Side-chain edits in a minibinder for Nickel-responsive regulator 1

The starting design is a helical minibinder of 85 residues that lays its second and third helices across a sheet of strands in its target, Nickel-responsive regulator 1. All structures and effects described here come from computation, and none has been measured in an experiment.

Target sequence: MTIVSVSIPEEMVDEMDTIQKSMGFSGRSELIRAALRGLIADNREKNGISGEVNALIVATHDQSNEEAVTRLKHSFEDIVKTHLHNKLSRRSCAELFLVQGDGSKITSMASAFQKDEGMRSVKLVIV

Starting design: SRFRRRLRELFDRVAEELAEEFGLKDPKKDPEGIRLYRATKEVLAFLAEQTPEGEDTPEEVAAKVKPEFREVVAGAVAEQAAANQ

Backbone model:
Amino acid sequence: MTIVSVSIPEEMVDEMDTIQKSMGFSGRSELIRAALRGLIADNREKNGISGEVNALIVATHDQSNEEAVTRLKHSFEDIVKTHLHNKLSRRSCAELFLVQGDGSKITSMASAFQKDEGMRSVKLVIV
Amino acid sequence: SRFRRRLRELFDRVAEELAEEFGLKDPKKDPEGIRLYRATKEVLAFLAEQTPEGEDTPEEVAAKVKPEFREVVAGAVAEQAAANQ
């Protein structure tokens, strides 16, 4: 374990102490380590995806487009961990995928769903 | 619209209920938890915007979505636990 000294504005320290108590951290160091782990993960995501990645893909479509969903899912089945179908309304459906795998393949899956003319909207969220 | 605004409120509540159930807001123990919480909120907000007003009330839509989304979150938590062993 390495000790690092930092200078922090007094107002920011007060906010840290409030967050520490509200989120149940045992001290400032635990809070800072948790915050840094989050920033390190976000930075890796921003600088390109490498290694194993978890993501959520949600796609909305008309009920009539379910066959295309099945075909597209099959093409990416190796990264699909969970797939749930939700009927949002009488004719509108949502597909929710939990995917894990190579980031470029996950991006390709989202793109393939987005390019299908029967898909209304697609959202990719890196976990 | 009143439908979409109410649905967004209910989906926000679903995200909070799932976060509490799975302990997602405890970042001191699992940075993946807070990331999953943020992802859950973002996806549910998106779904609320994409859900057309139909026969179901916002409450009925949320009641159908919550158990399905719960299974996805449970799956993500299970995958995170396996990876940490």

From helix 2, the binder's Val43, Phe46 and Leu47 gather around target Val58, while binder Glu42 forms a salt bridge with target Lys123. From helix 3, the binder's Phe69, Val72 and Ala76 cover a hydrophobic patch made of the target's Leu84, Leu96 and Leu98. Each round edits the binder, starting from the best design so far, and is judged against that design.

Round 1. What does K64R, in helix 3, do to the complex?

Prediction: The edit is predicted to stabilize it. Binder Lys64 only grazes target Asn86 and Lys87, whereas arginine hydrogen-bonds to the backbone of target Lys87 and Leu88. Its longer reach and broad guanidinium group probably suit these backbone carbonyls. K64R is carried forward.

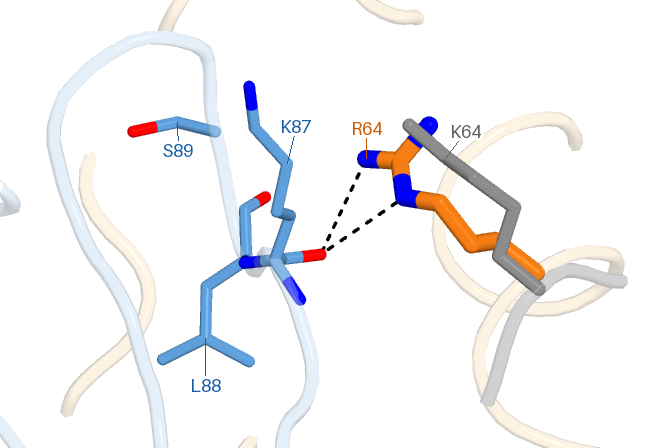
K64R beside target Lys87, Leu88 and Ser89, with the old side chain in gray, the new one in orange and target residues in blue. Throughout, dashed lines are the polar contacts of just the one model drawn; the discussion ignores those that don't recur across predictions.

Round 2. How does the design fare with E42N in helix 2 and E55N in the following loop?

Prediction: Predicted affinity decreases sharply. Beforehand, binder Glu42 lies against target Val125 and pairs with target Lys123, and binder Glu55 pairs with target Arg90. Asparagine is shorter and uncharged, so it cannot form either salt bridge. The variant cannot be placed reliably on the target, leaving its contacts unknown, and neither edit can be blamed alone. Both are dropped.

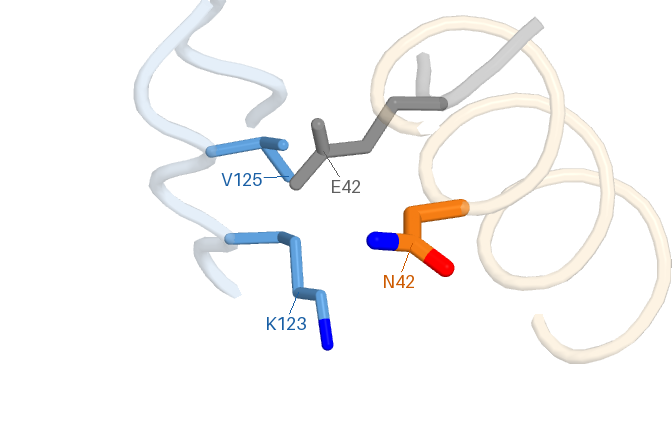
E42N with target Lys123 and Val125.

Round 3. What is the effect of V72K, in helix 3?

Prediction: The predicted effect is strongly negative. Like valine, the lysine touches target Leu84 and Leu96, and it adds a hydrogen bond to target Thr82. That bond probably cannot repay the cost of burying a charge among leucines. Binder Glu79 also loses contact with target Lys81. The edit is discarded.

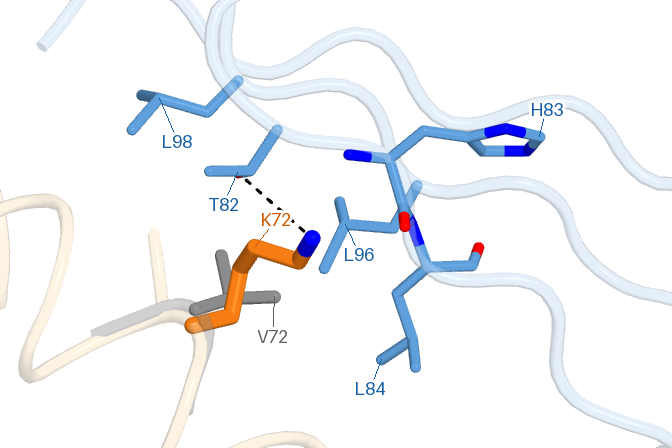
V72K among target Thr82, Leu84, Leu96 and Leu98, with the old binder laid onto the new pose.

Round 4. What happens with V72L at the same position?

Prediction: Predicted affinity increases. Leucine keeps valine's contacts with target Leu84 and Leu96 and extends to target Leu56, Thr82 and Leu98. Taken with the lysine result, this suggests a site with room for a larger side chain, provided it is nonpolar. Binder Glu71 also comes to rest on target Leu84. V72L is kept.

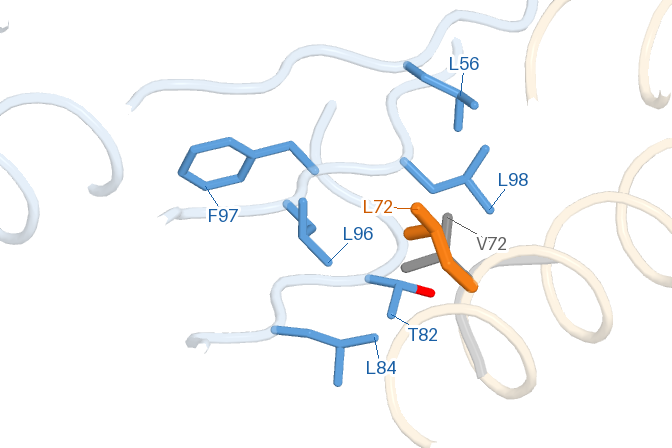
V72L among target Leu56, Thr82, Leu84, Leu96 and Leu98, with the old binder superimposed on the new pose.

Round 5. Farther along helix 3, what follows from E79L?

Prediction: This edit is predicted to be beneficial. Binder Glu79 leans on target Lys81 without forming a salt bridge. Leucine preserves that contact and also reaches target Leu98 and Gln100, so it appears to widen the hydrophobic cover without sacrificing a charge pair. E79L joins the best design so far.

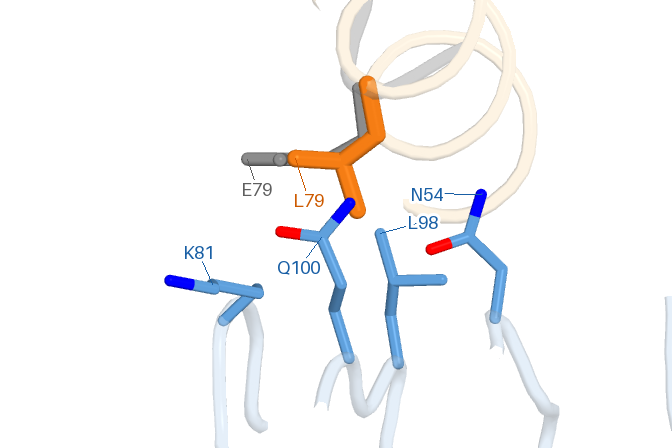
E79L with target Asn54, Lys81, Leu98 and Gln100.

Round 6. How does the complex respond to F46I, in helix 2?

Prediction: The edit is predicted to destabilize the complex severely. The ring of binder Phe46 spans target Val58, Ser121, Val122 and Lys123, but isoleucine reaches only Val58 and Lys123. Its neighbours suffer too: binder Glu42 stops nestling against target Lys123, binder Val43 leaves target Val125, and binder Gln50 loses its hydrogen bond to target Ser121. A salt bridge gained between binder Glu55 and target Arg90 does not compensate. The broad, flat ring seems to supply something that hydrophobicity alone cannot, and Phe46 stays.

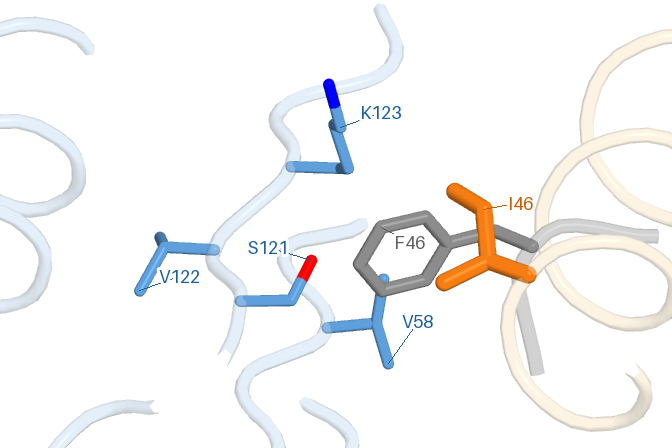
F46I against target Val58, Ser121, Val122 and Lys123.

Round 7. What comes of A39M, also in helix 2?

Prediction: By the model, this variant is far less likely to bind. Alanine touches target Val125, and methionine adds target Leu56 and Val127. However, the binder's Glu42 and Val43 both lose target Val125, and binder Leu47 loses target Val58. The longer side chain may prop the helix away from the sheet, gaining contacts at its neighbours' expense. Ala39 is retained.

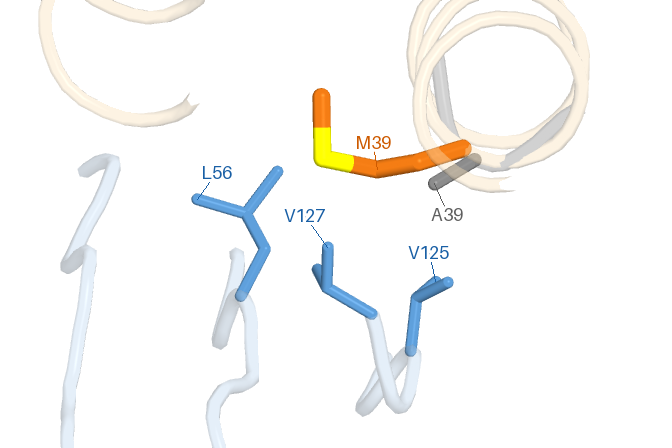
A39M near target Leu56, Val125 and Val127, with the old binder laid onto the new pose.

Round 8. What does R64Y do in helix 3?

Prediction: It is predicted to be highly deleterious. Binder Arg64 hydrogen-bonds to the backbone of target Lys87 and Leu88, and its own backbone bonds to target Asn86. A rigid tyrosine probably cannot reproduce arginine's side-chain bonds, though no trustworthy arrangement of the complex emerges to confirm this. Arg64 remains.

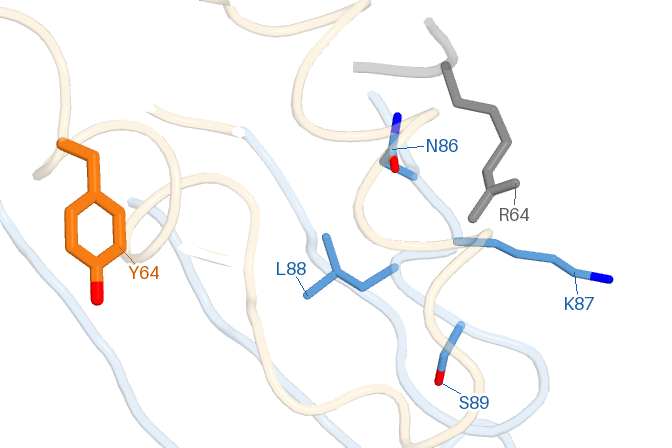
R64Y beside target Asn86, Lys87, Leu88 and Ser89, with the variant laid onto the earlier design's pose.

Round 9. What results from pairing P52D in the loop with E68W in helix 3?

Prediction: The pair is predicted to be neutral. Binder position 52 trades contact with target Ser92 for a salt bridge to target Arg120. Binder Glu68 touches target Leu84 and hydrogen-bonds to Asn86; tryptophan touches both, spreads to target His85, Ala94 and Leu96, and bonds to the His85 backbone instead. Meanwhile, the binder's Ala39, Arg64 and Leu72 lose their respective links to target Val125, Asn86 and Thr82. Gains and losses may cancel, and neither edit is kept.

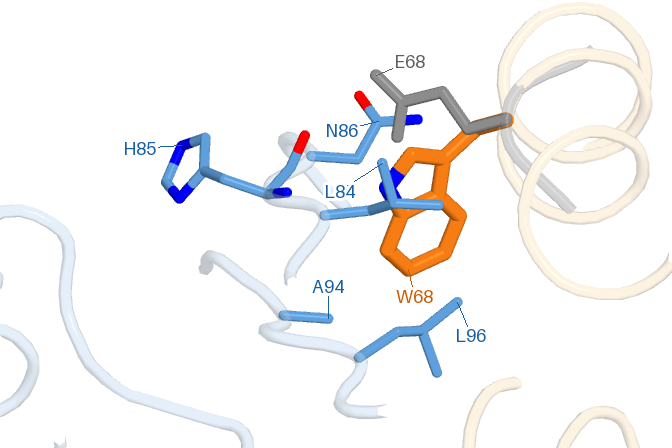
E68W over target Leu84, His85, Asn86, Ala94 and Leu96, with the old binder superimposed on the new pose.

Round 10. How do the adjacent helix 3 edits E68N and F69M fare together?

Prediction: Their predicted effect is positive. Binder Asn68 retains glutamate's contact with target Leu84 and a hydrogen bond to target Asn86, and adds a bond to the backbone of target His85. An amide can both donate and accept hydrogen bonds, which may suit this strand. Binder Met69 only skims target Leu96, where phenylalanine sat, but binder Leu47 now reaches that residue, and binder Leu79 meets target Asn54. The binder also gives up some contacts at Glu42, Val43 and Arg64. Both edits are carried forward, and their contributions cannot be separated.

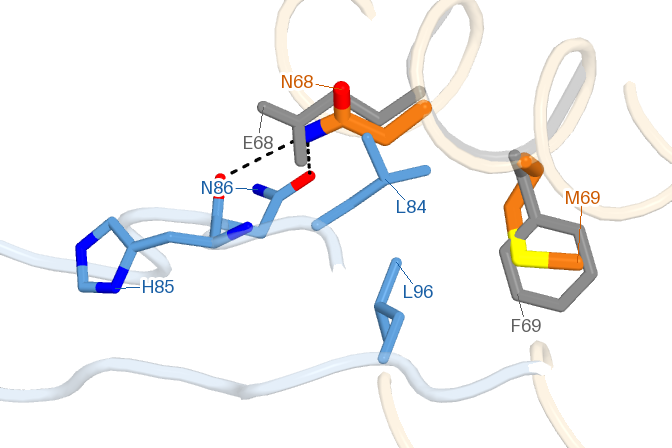
E68N and F69M with target Leu84, His85, Asn86 and Leu96.

Round 11. What happens when R35E in helix 2 accompanies G54D in the loop?

Prediction: Predicted affinity is essentially unchanged. Binder Arg35 rests on target Val127, which glutamate hardly reaches. Binder Gly54 has no lasting contact, whereas aspartate hydrogen-bonds to target Ser89 and the backbone of target Arg90. That gain may be offset by the looser contact at Val127 and by binder Glu42 approaching the like-charged target Glu30. The pair is set aside.

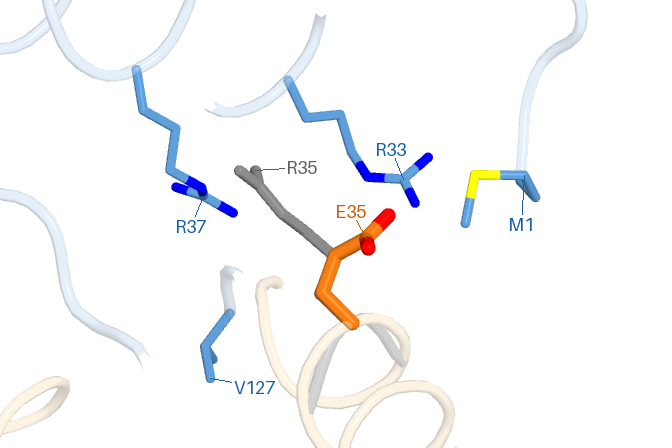
R35E with target Met1, Arg33, Arg37 and Val127, the old binder laid onto the new pose.

Round 12. What is the combined effect of R64K and A76L, both in helix 3?

Prediction: The predicted effect is neutral. Lysine gives up arginine's bonds to the backbone of target Lys87 and Leu88, while its own backbone bonds to target Asn86. Binder Leu76 keeps alanine's contact with target Leu98 and adds target Leu56 and Val127, although the binder's Ala39 and Leu47 lose contacts. Since arginine outperformed lysine in round 1, Leu76 may be making up a deficit, but it is not tested alone. Neither edit is adopted.

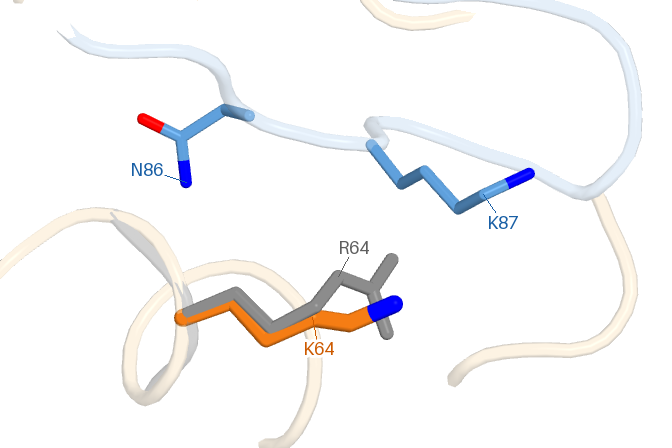
R64K beside target Asn86 and Lys87, with the old binder superimposed on the new pose.

Round 13. How does E71L, in helix 3, affect the design?

Prediction: By the model, the variant is about as likely to bind as the best design so far. Glutamate and leucine both lie against target Leu84, so the greasier side chain finds no new partner, and binder Leu72 slips from target Thr82. Glu71 stays.

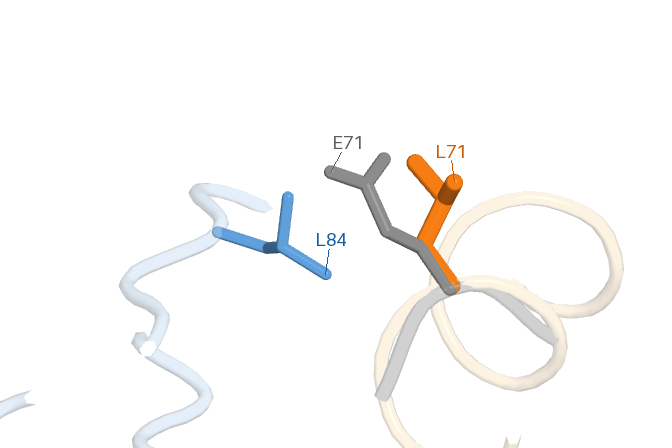
E71L next to target Leu84.

Round 14. What follows from Q50R in helix 2 together with E71T in helix 3?

Prediction: Predicted affinity holds roughly steady. Binder Gln50 touches target Thr60 and Ser121, and arginine keeps only Ser121. Binder Thr71 meets target Leu84 as glutamate does. Elsewhere, binder Leu72 gains target Phe97 while binder Leu47 loses target Leu96, apparently an even trade. The edits are not kept.

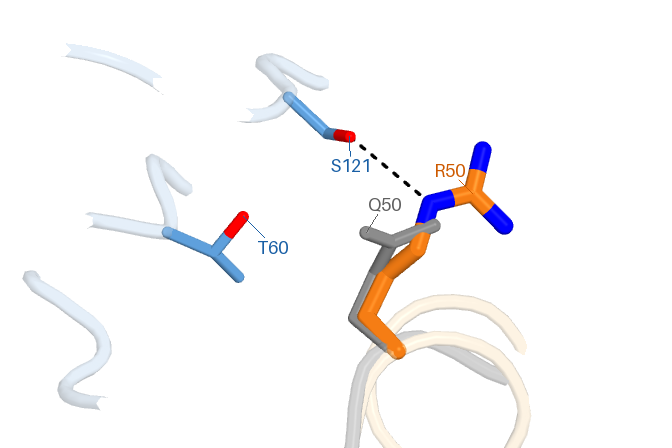
Q50R near target Thr60 and Ser121, with the old binder laid onto the new pose.

Round 15. What does Q50E do on its own?

Prediction: It is predicted to neither stabilize nor destabilize the complex appreciably. Glutamate hydrogen-bonds to target Thr60 and Ser121, which glutamine simply touches. The cost of stripping water from a carboxylate may absorb that gain, and the binder's Leu47 and Leu72 lose target Leu96 and Thr82, respectively. Gln50 is retained.

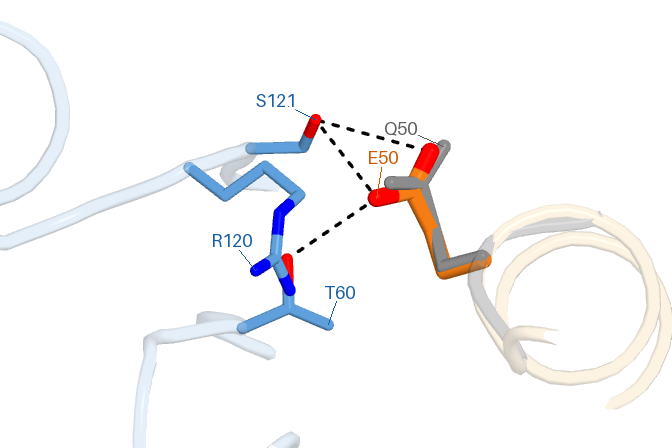
Q50E with target Thr60, Arg120 and Ser121.

Round 16. How does the design respond to V65T, in helix 3?

Prediction: The edit is predicted to be neutral. Binder Val65 just brushes target Asn86 and Leu88, while the similarly sized threonine settles against Asn86 and hydrogen-bonds to it. Possibly offsetting this, binder Arg64 draws close to the positive target Lys87, and the binder's Leu47 and Leu72 shed contacts. Val65 stays.

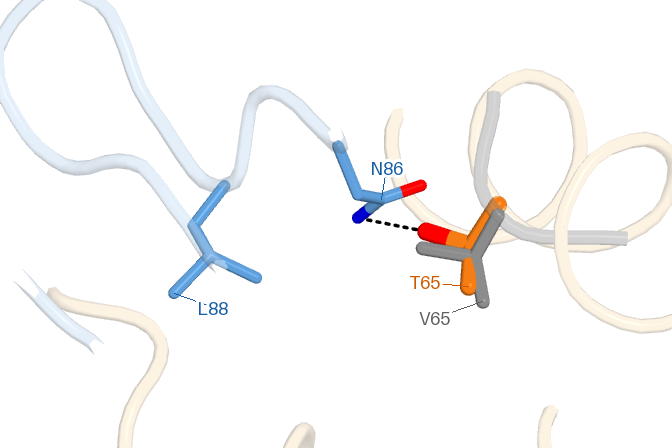
V65T beside target Asn86 and Leu88.

The best design overall is the one from round 10, carrying K64R, E68N, F69M, V72L and E79L. Its predicted affinity is far higher than that of the starting design, and its interface is modelled with confidence.

Final design: SRFRRRLRELFDRVAEELAEEFGLKDPKKDPEGIRLYRATKEVLAFLAEQTPEGEDTPEEVAARVKPNMRELVAGAVALQAAANQ

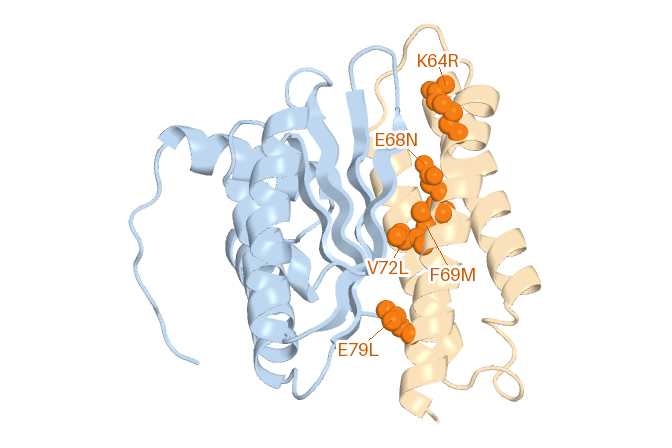
The whole final complex, with the target in pale blue, the binder in pale orange and the side chains that differ from the start as orange spheres.

The predictions favor a binder that covers this target's sheet with closely fitting nonpolar side chains. On helix 2, that means an aromatic Phe46 over target Val58 and Ser121 to Lys123, flanked by the binder's Val43 and Leu47, with a small Ala39 facing target Val125. On helix 3, it means Leu72 in the target's leucine patch and Leu79 reaching target Leu98.

Around this core, the predictions favor hydrogen bonds to the target's backbone, from binder Arg64 and perhaps Asn68, which is tested only alongside Met69. Binder Glu42 maintains its salt bridge to target Lys123 and looks worth preserving, though its role is never isolated. Binder positions 50, 65 and 71 tolerate the alternatives tried, and extra hydrogen bonds at 50 or 65 bring no clear predicted gain. The changes to avoid, by the model, are a buried charge at 72, a long side chain at 39, a smaller branched one at 46, tyrosine at 64, and removing the acids at 42 and 55 together.